# Mutating a helical minibinder against a Mut7-C RNAse domain protein

The starting design is a 73-residue minibinder that lays two helices against a bacterial Mut7-C RNAse domain-containing protein.

Target sequence: MESREPEAPSPGFLLDGMLGTLAKKMRMLGFDAEFSADEDDTLIRYRSLSEGRIVLTRDARLAERLGEDSWLVSGMDAREEFASVLPFLRPLGLPVKPLTRCLDCNAMLRELDREGARNMVPRYVWMTAERFMVCPRCKKCYWHGTHTDRMLAEIGEMVEALTG

Starting design: QTEEEELEEFQRELGKQVMEQTPELIEYFKEKGISAEEAAAKLDDFYRRVEEQAPTMYYTRMTRKRYERAQSQ

Here is the predicted structure of the unmutated complex.
């Protein structure tokens, strides 16, 4: 008898192209957030079902067609957009994993040792940060552990809102 | 027991939705110039992946329903 419980699955997200900054915020939290730019409704539905992705969209007609597999996003900027989906996101209890996804391309980041990061970040970052990560696809470098890390402060605010 | 029955019903209903989408997806493949043989392979892969993701989709829909019920009380 096959188990209905492979490992604990977590949904991904599929965001329309108008939600680029919201996608970055979700990636900051470690959530799997892809874009559906310029795809028709049939392809969006295909990706949602076959990839296990909840569709986030500002298009009310698309949200109606997709029903429970979509969240209708509202708000005038990304902060308000994140707030508008908190009620649906909070109950999912997704683990927050900062510095695990590239903000630009959603790829999983790879850890980079200090010497490997020497020429990829400003010198003061290289001297003070505790951990470095690199995107294997776009080569963007990320770091963690500096005193003035604005990204970690923003992540903290979002985590407080998620657990809140 | 009840949750197992609900997942099985969800998978059955999802299968119906997927079958309803098949003509649209075939038309999409045709418009993109994909051969009938390649389209059939893509459909087989699509059905397999939908089955693999069904538990994830079930749990996300149930979580939403529980939240929405709590808000209406």
């Amino acid at each position: 008898m096959e188990s209905r419980e492979p490992e604990a699955p977590s949904p991904g997200f599929l965001l329309d192209g108008m939600l680029g900054t919201l996608a970055k915020k979700m990636r900051m939290l470690g959530f799997d957030a892809e874009f559906s730019a310029d795809e028709d409704d049939t392809l969006i539905r295909y990706r949602s079902l076959s990839e296990g992705r909840i569709v986030l969209t500002r298009d009310a007609r698309l949200a109606e067609r997709l029903g429970e597999d979509s969240w209708l996003v509202s708000g005038m900027d990304a902060r308000e957009e994140f707030a508008s989906v908190l009620p649906f996101l909070r109950p999912l209890g997704l683990p927050v994993k900062p510095l695990t996804r590239c903000l630009d391309c959603n790829a999983m980041l790879r850890e980079l040792d200090r010497e490997g990061a020497r020429n990829m970040v400003p010198r003061y970052v290289w001297m003070t940060a505790e951990r470095f990560m690199v995107c294997p696809r776009c080569k963007k470098c990320y770091w963690h552990g500096t005193h003035t890390d604005r990204m970690l402060a923003e992540i903290g605010e979002m985590v407080e809102a998620l657990t809140g | 027991q009840t949750e197992e029955e609900e997942l099985e019903e969800f998978q059955r209903e999802l299968g119906k939705q997927v079958m309803e989408q098949t003509p649209e997806l075939i038309e999409y493949f045709k418009e993109k110039g994909i051969s009938a043989e390649e389209a059939a392979a893509k459909l087989d892969d699509f059905y397999r992946r939908v089955e693999e993701q069904a538990p994830t989709m079930y749990y996300t829909r149930m979580t939403r329903k529980r939240y929405e019920r709590a808000q209406s009380q």

The binder's first helix sits by target residues Asp40 to Tyr46. Its second runs from target Tyr46, Leu49 and Ser50, past Pro11 and Ile54, to a nonpolar patch of Pro87, Phe88, Pro91 and Leu92, with acidic Glu68 and Asp69 alongside.

All structures here are modelled, and every outcome comes from comparing computed interfaces rather than from measurement. Each variant is judged against the parent sequence, meaning the best design up to that point. Mutations always refer to the binder.

## E8Y

Does E8Y improve binding, or is it a liability?

Prediction: Neither; it's neutral. Position 8, early in the first helix, makes no lasting contact with the target as either glutamate or tyrosine. The new ring apparently has nothing to settle against, and Glu8 stays.

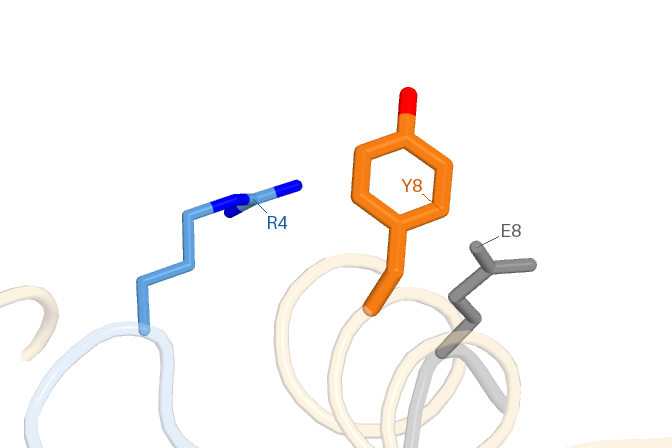
E8Y near target Arg4, with the old side chain in gray, the new one in orange and the target in blue. The close-ups each come from a single predicted structure, whose polar contacts are dashed; a bond that most other predictions lack is treated as absent in the text.

## Q17D and R49K

Does pairing Q17D with R49K raise binding?

Prediction: It does. In the first helix, Gln17 has no persistent partner, whereas Asp17 forms a salt bridge with target Arg45. In the second, Lys49 rests on target Ser50 just as Arg49 does. The new charge pair is a plausible source of the gain, though this variant cannot separate the mutations. Both enter the parent sequence.

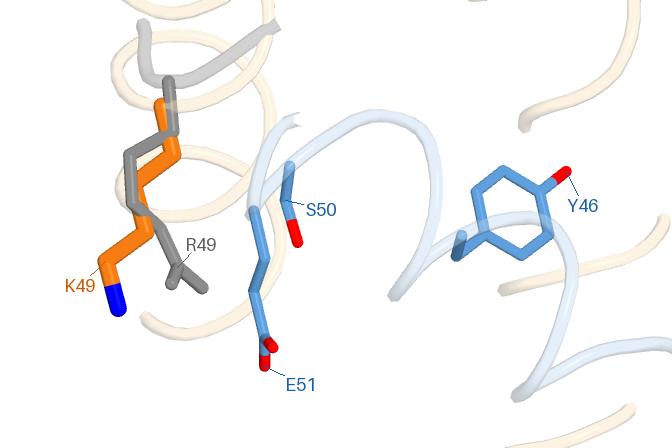
R49K with target Tyr46, Ser50 and Glu51.

## M57L

Is the M57L variant worse at binding the target than the parent sequence?

Prediction: No, it is better. Met57, midway along the second helix, lies against target Gly52 and Asp69, while Leu57 meets target Leu49 instead. Binder Phe46 also gains contact with that leucine, and binder Tyr28 with target Thr42.

A branched hydrocarbon probably finds a better partner in leucine than methionine does in glycine and aspartate. The gain comes even though the salt bridge from binder Asp17 drops out of this model. M57L is carried forward.

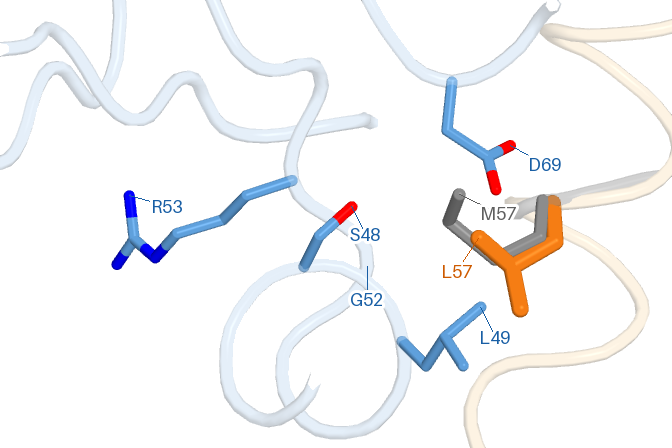
M57L with target Leu49, Gly52 and Asp69.

## Y67L

Is Y67L a help to binding or a hindrance?

Prediction: Neither; it makes little difference. Near the end of the second helix, Tyr67 covers target Pro87 and Phe88. Leu67 keeps only Phe88, and binder Arg64 loses a hydrogen bond to the backbone of target Gly67. A smaller nonpolar side chain seems adequate here, but with no gain, Tyr67 stays.

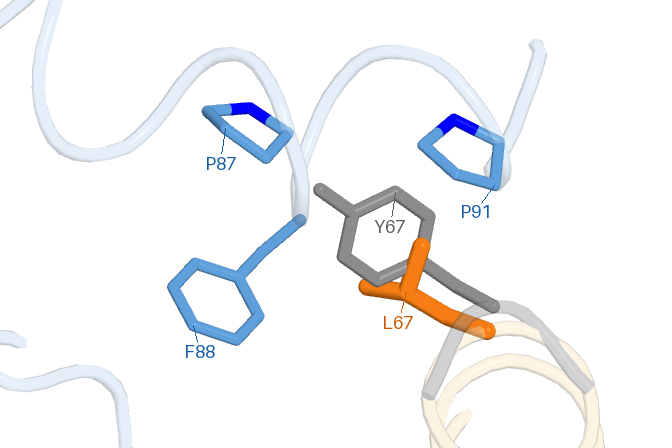
Y67L with target Pro87, Phe88 and Pro91.

## R64K and Y67L

Do R64K and Y67L together strengthen binding?

Prediction: They don't; binding is flat. Like Arg64, Lys64 hydrogen-bonds to the backbone of target Gly67 and Ser70 and leans on Glu68 and Phe88, and it also reaches Trp71. Leu67 this time touches both target Pro87 and Phe88. Either long, basic side chain seems able to serve at 64, offering a hydrocarbon stem and a hydrogen-bonding tip. Neither mutation is kept.

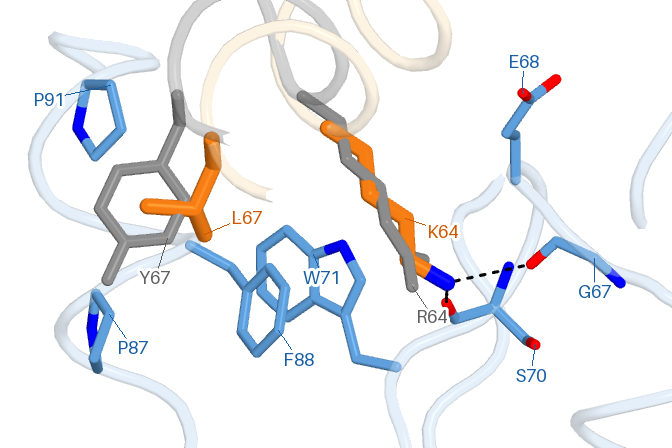
R64K and Y67L with target Gly67, Ser70, Trp71, Pro87 and Phe88.

## Y59H

Does the Y59H variant bind less well than the parent sequence?

Prediction: No, it is equivalent. Tyr59, in the second helix, touches target Pro9 and Leu92 and hydrogen-bonds to the Leu92 backbone. The shorter His59 retains only Pro9. The contacts with Leu92 therefore appear dispensable, although Tyr59 remains.

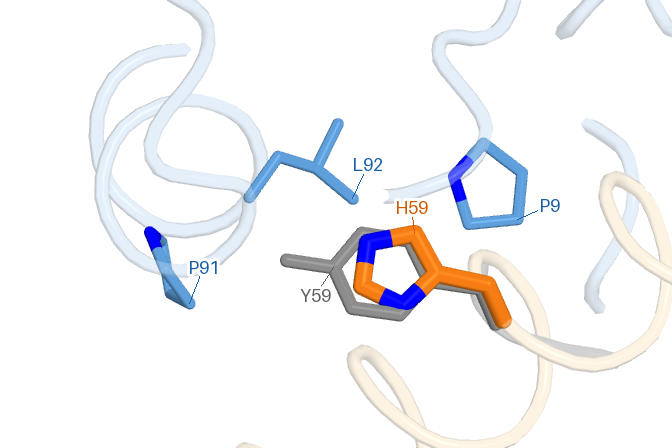
Y59H with target Pro9, Pro91 and Leu92.

## Y28F

Does Y28F improve binding, or is it a liability?

Prediction: Neither; it's neutral. Tyr28, in the first helix, sits against target Asp40 and Thr42. Phe28 keeps these and adds Leu43. The ring probably does the work, with the hydroxyl contributing little. Tyr28 is retained.

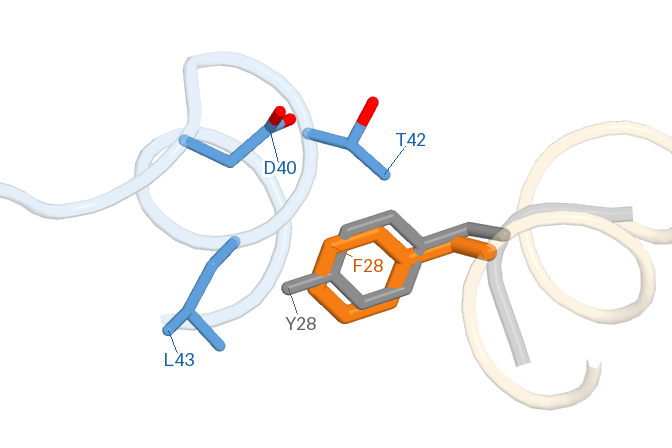
Y28F with target Asp40, Thr42 and Leu43.

## K49R

Does restoring arginine with K49R raise binding?

Prediction: It doesn't; binding is about level. Both basic side chains lie against target Ser50. Their equivalence suggests that Q17D supplied the gain when it arrived together with R49K. The parent sequence keeps Lys49.

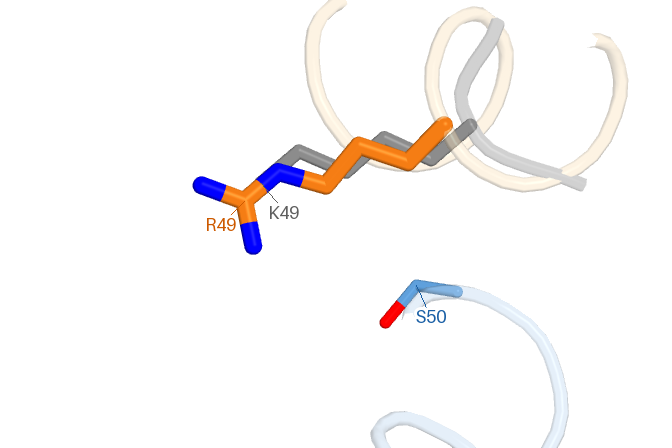
K49R beside target Ser50.

## T60I

Is the T60I variant a weaker binder than the parent sequence?

Prediction: No, it is stronger. Thr60 and Ile60 both face target Pro11 and Ile54 from the second helix. Isoleucine keeps threonine's branched shape but replaces its hydroxyl with more hydrocarbon, which likely fills this nonpolar site better.

Elsewhere, binder Asp17 regains its salt bridge with target Arg45. Binder Tyr28 loses target Thr42, binder Arg64 loses its bond to target Gly67, and binder Glu13 and Asp17 come near the like charges of target Glu68 and Asp69. T60I joins the parent sequence.

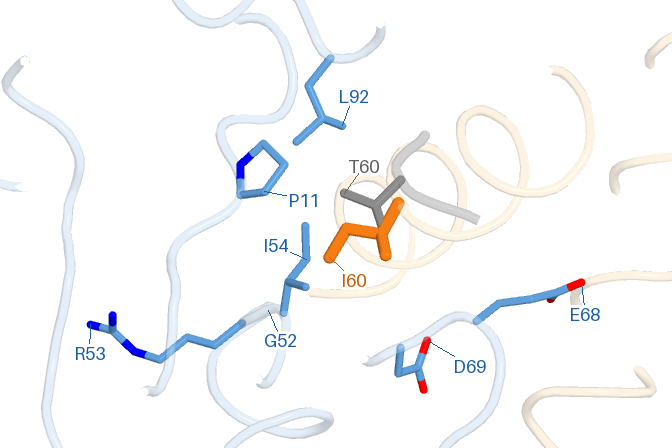
T60I with target Pro11, Ile54 and their neighbors.

## L25K

Does L25K help binding or hurt it?

Prediction: It hurts. Leu25, in the first helix, nestles against target Thr42 and Tyr46, while Lys25 holds only Tyr46. The salt bridge from binder Glu20 to target Arg45 also disappears. A flexible, charged side chain is probably a poor substitute for leucine's compact nonpolar surface, and Leu25 stays.

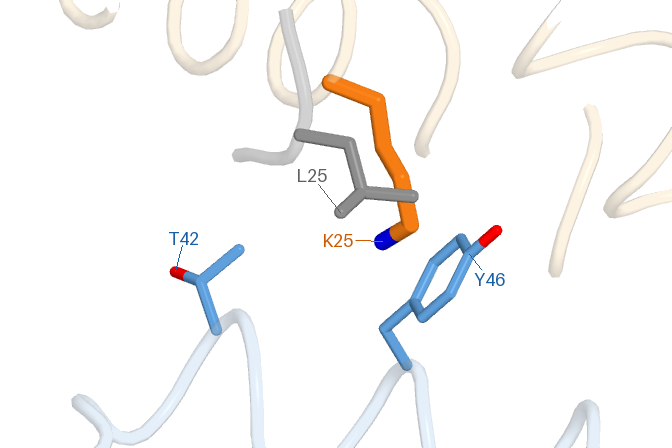
L25K with target Thr42 and Tyr46.

## E24R

Does the charge reversal E24R increase binding?

Prediction: It doesn't; binding is flat. Glu24, in the first helix, forms a salt bridge with target Arg65, and Arg24 puts a positive charge near that same residue. The contacts would suggest a penalty, so they do not explain the result. Water may screen this pair. Glu24 is kept.

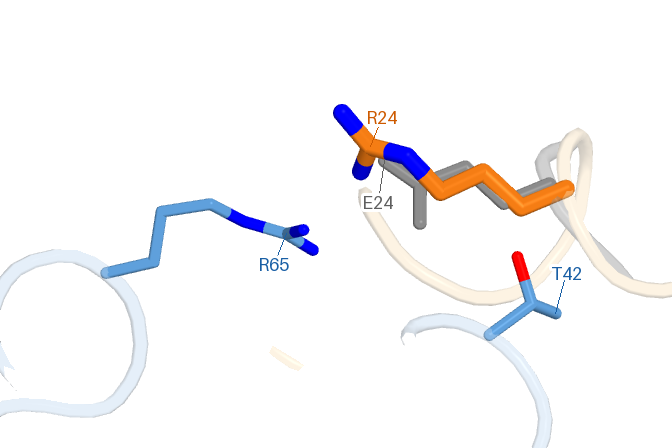
E24R with target Thr42 and Arg65.

## Y59F

Is the Y59F variant worse at binding than the parent sequence?

Prediction: No, it is about the same. Phe59 stays against target Pro11 and Leu92 but gives up tyrosine's contact with Pro9 and its hydrogen bond to the Leu92 backbone. As with histidine, that bond appears to matter little. The parent sequence is unchanged.

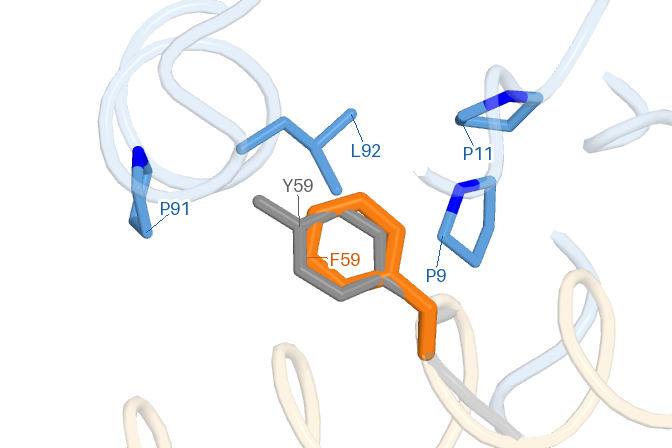
Y59F with target Pro9, Pro11 and Leu92.

## F46R

Does F46R improve binding, or is it a liability?

Prediction: It's a serious liability. Phe46, in the second helix, spans target Tyr46, Leu49 and Ser50, but Arg46 keeps only the tyrosine. Farther away, binder Asp17 and Glu20 lose their salt bridges to target Arg45, and binder Arg64 leaves target Phe88.

The phenyl ring likely anchors a hydrophobic cluster that accommodates a charge poorly, so replacing it may unsettle both helices. Phe46 stays.

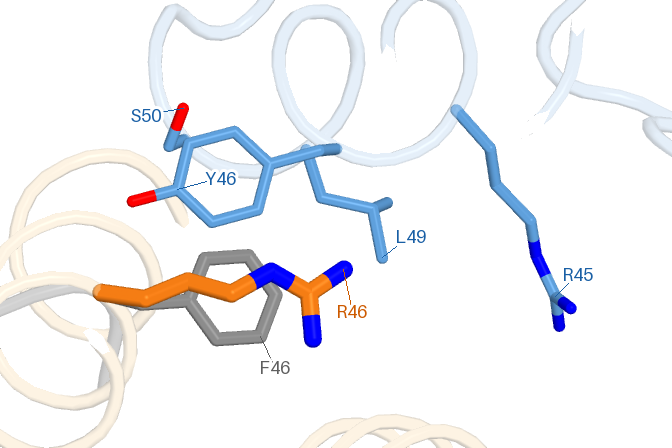
F46R with target Arg45, Tyr46, Leu49 and Ser50.

## D17G and K49E

Do D17G and K49E together raise binding?

Prediction: They don't; they lower it sharply. Gly17 cannot make aspartate's salt bridge to target Arg45. Binder Glu20 loses its bridge too, and binder Gln21 loses a hydrogen bond to the backbone of target Thr42. Glu49 still touches target Ser50.

Glycine may loosen the first helix, while glutamate may be unwelcome near target Glu51. The blame cannot be divided between them, and neither mutation is kept.

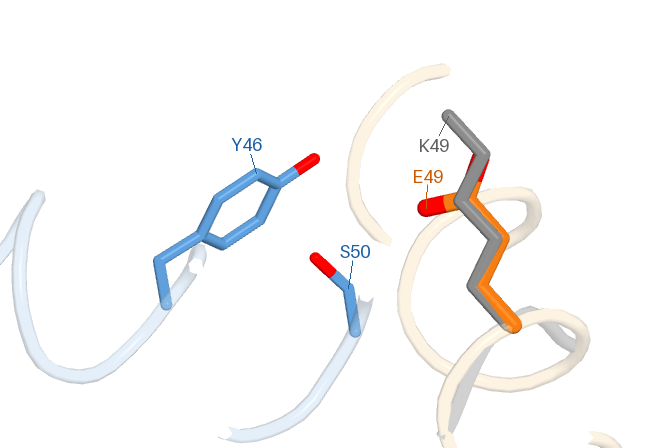
K49E with target Tyr46 and Ser50.

## D45P and Y59F

Is the variant with D45P and Y59F worse at binding than the parent sequence?

Prediction: Yes, it is much worse. Asp45 only grazes target Tyr46, and Pro45 makes no lasting contact. Phe59 keeps target Pro9, Pro11 and Leu92 but lacks the backbone hydrogen bond. Binder Asp17 also loses its bridge to target Arg45.

Since Y59F alone is predicted to be neutral, D45P is the likely cause. Proline lacks the backbone NH that a helix relies on, and it may distort the second helix right beside binder Phe46. Both mutations are dropped.

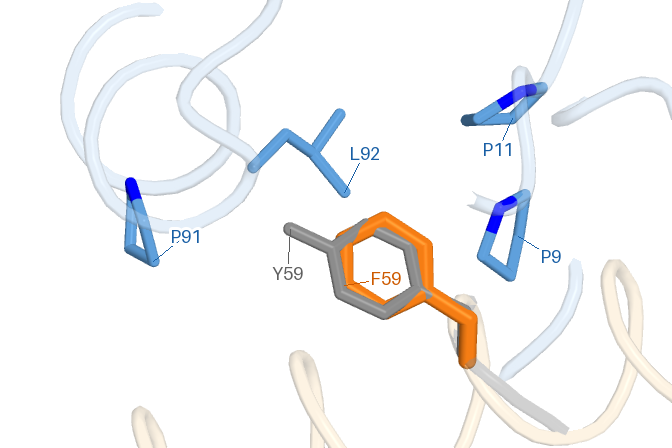
Y59F with target Pro9, Pro11 and Leu92.

## I60A

Is I60A a benefit to binding or a liability?

Prediction: It's a liability. Ala60 still touches target Pro11 and Ile54, but a methyl group offers far less surface than isoleucine. Binder Glu20 also loses its bridge to target Arg45. With both threonine and alanine trailing isoleucine, this site seems to reward nonpolar bulk. Ile60 stays.

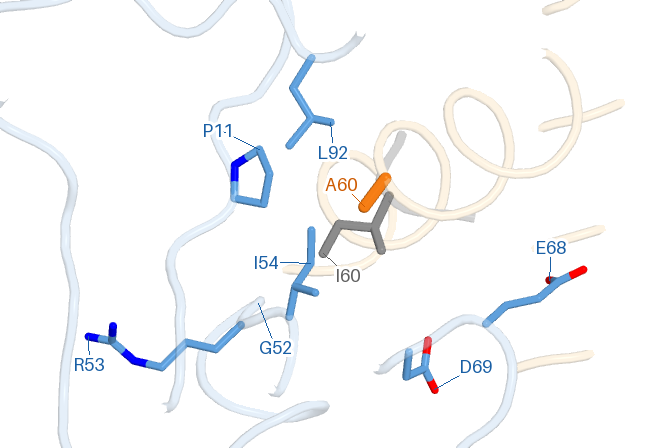
I60A with target Pro11, Ile54 and their neighbors.

## Y67D

Does Y67D strengthen binding?

Prediction: It doesn't; it weakens it. Asp67 abandons tyrosine's partners, target Pro87 and Phe88, and touches only Pro91. The bridge from binder Asp17 to target Arg45 is lost as well. Because leucine is tolerated here, the trouble is probably a short, charged side chain on a greasy surface rather than the missing ring. Tyr67 is retained.

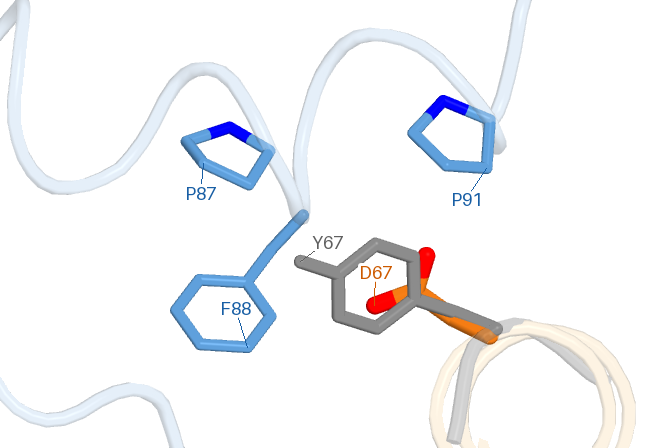
Y67D with target Pro87, Phe88 and Pro91.

## What this target wants from a binder

The best design carries Q17D, R49K, M57L and T60I. It is predicted to bind far better than the starting design, and its interface is modelled with confidence.

Final design: QTEEEELEEFQRELGKDVMEQTPELIEYFKEKGISAEEAAAKLDDFYRKVEEQAPTLYYIRMTRKRYERAQSQ

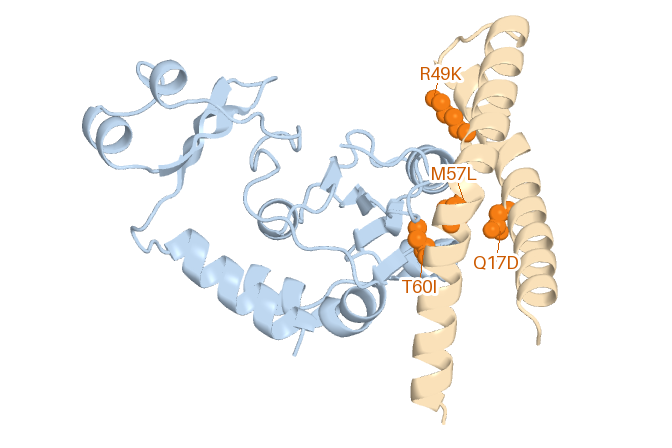
The final complex, with the target in pale blue, the binder in pale orange and side chains that differ from the start as orange spheres.

The predictions favor nonpolar side chains at the heart of the interface. Binder Phe46 and Leu57 meet target Leu49, with Phe46 also covering target Tyr46. Binder Leu25 lies on target Thr42 and Tyr46, and binder Ile60 supplies bulk against target Pro11 and Ile54. At binder position 67, tyrosine or leucine suits target Pro87 and Phe88.

Around this core, the models favor aspartate at binder position 17, facing target Arg45, and accept lysine or arginine at 49 and 64. They are largely indifferent to the hydroxyls of binder Tyr28 and Tyr59, to the sign of the charge at 24 and to tyrosine at 8.

They argue against charged side chains at binder positions 25, 46 and 67, a small residue at 60, proline at 45 in the second helix, and the combination of glycine at 17 with glutamate at 49.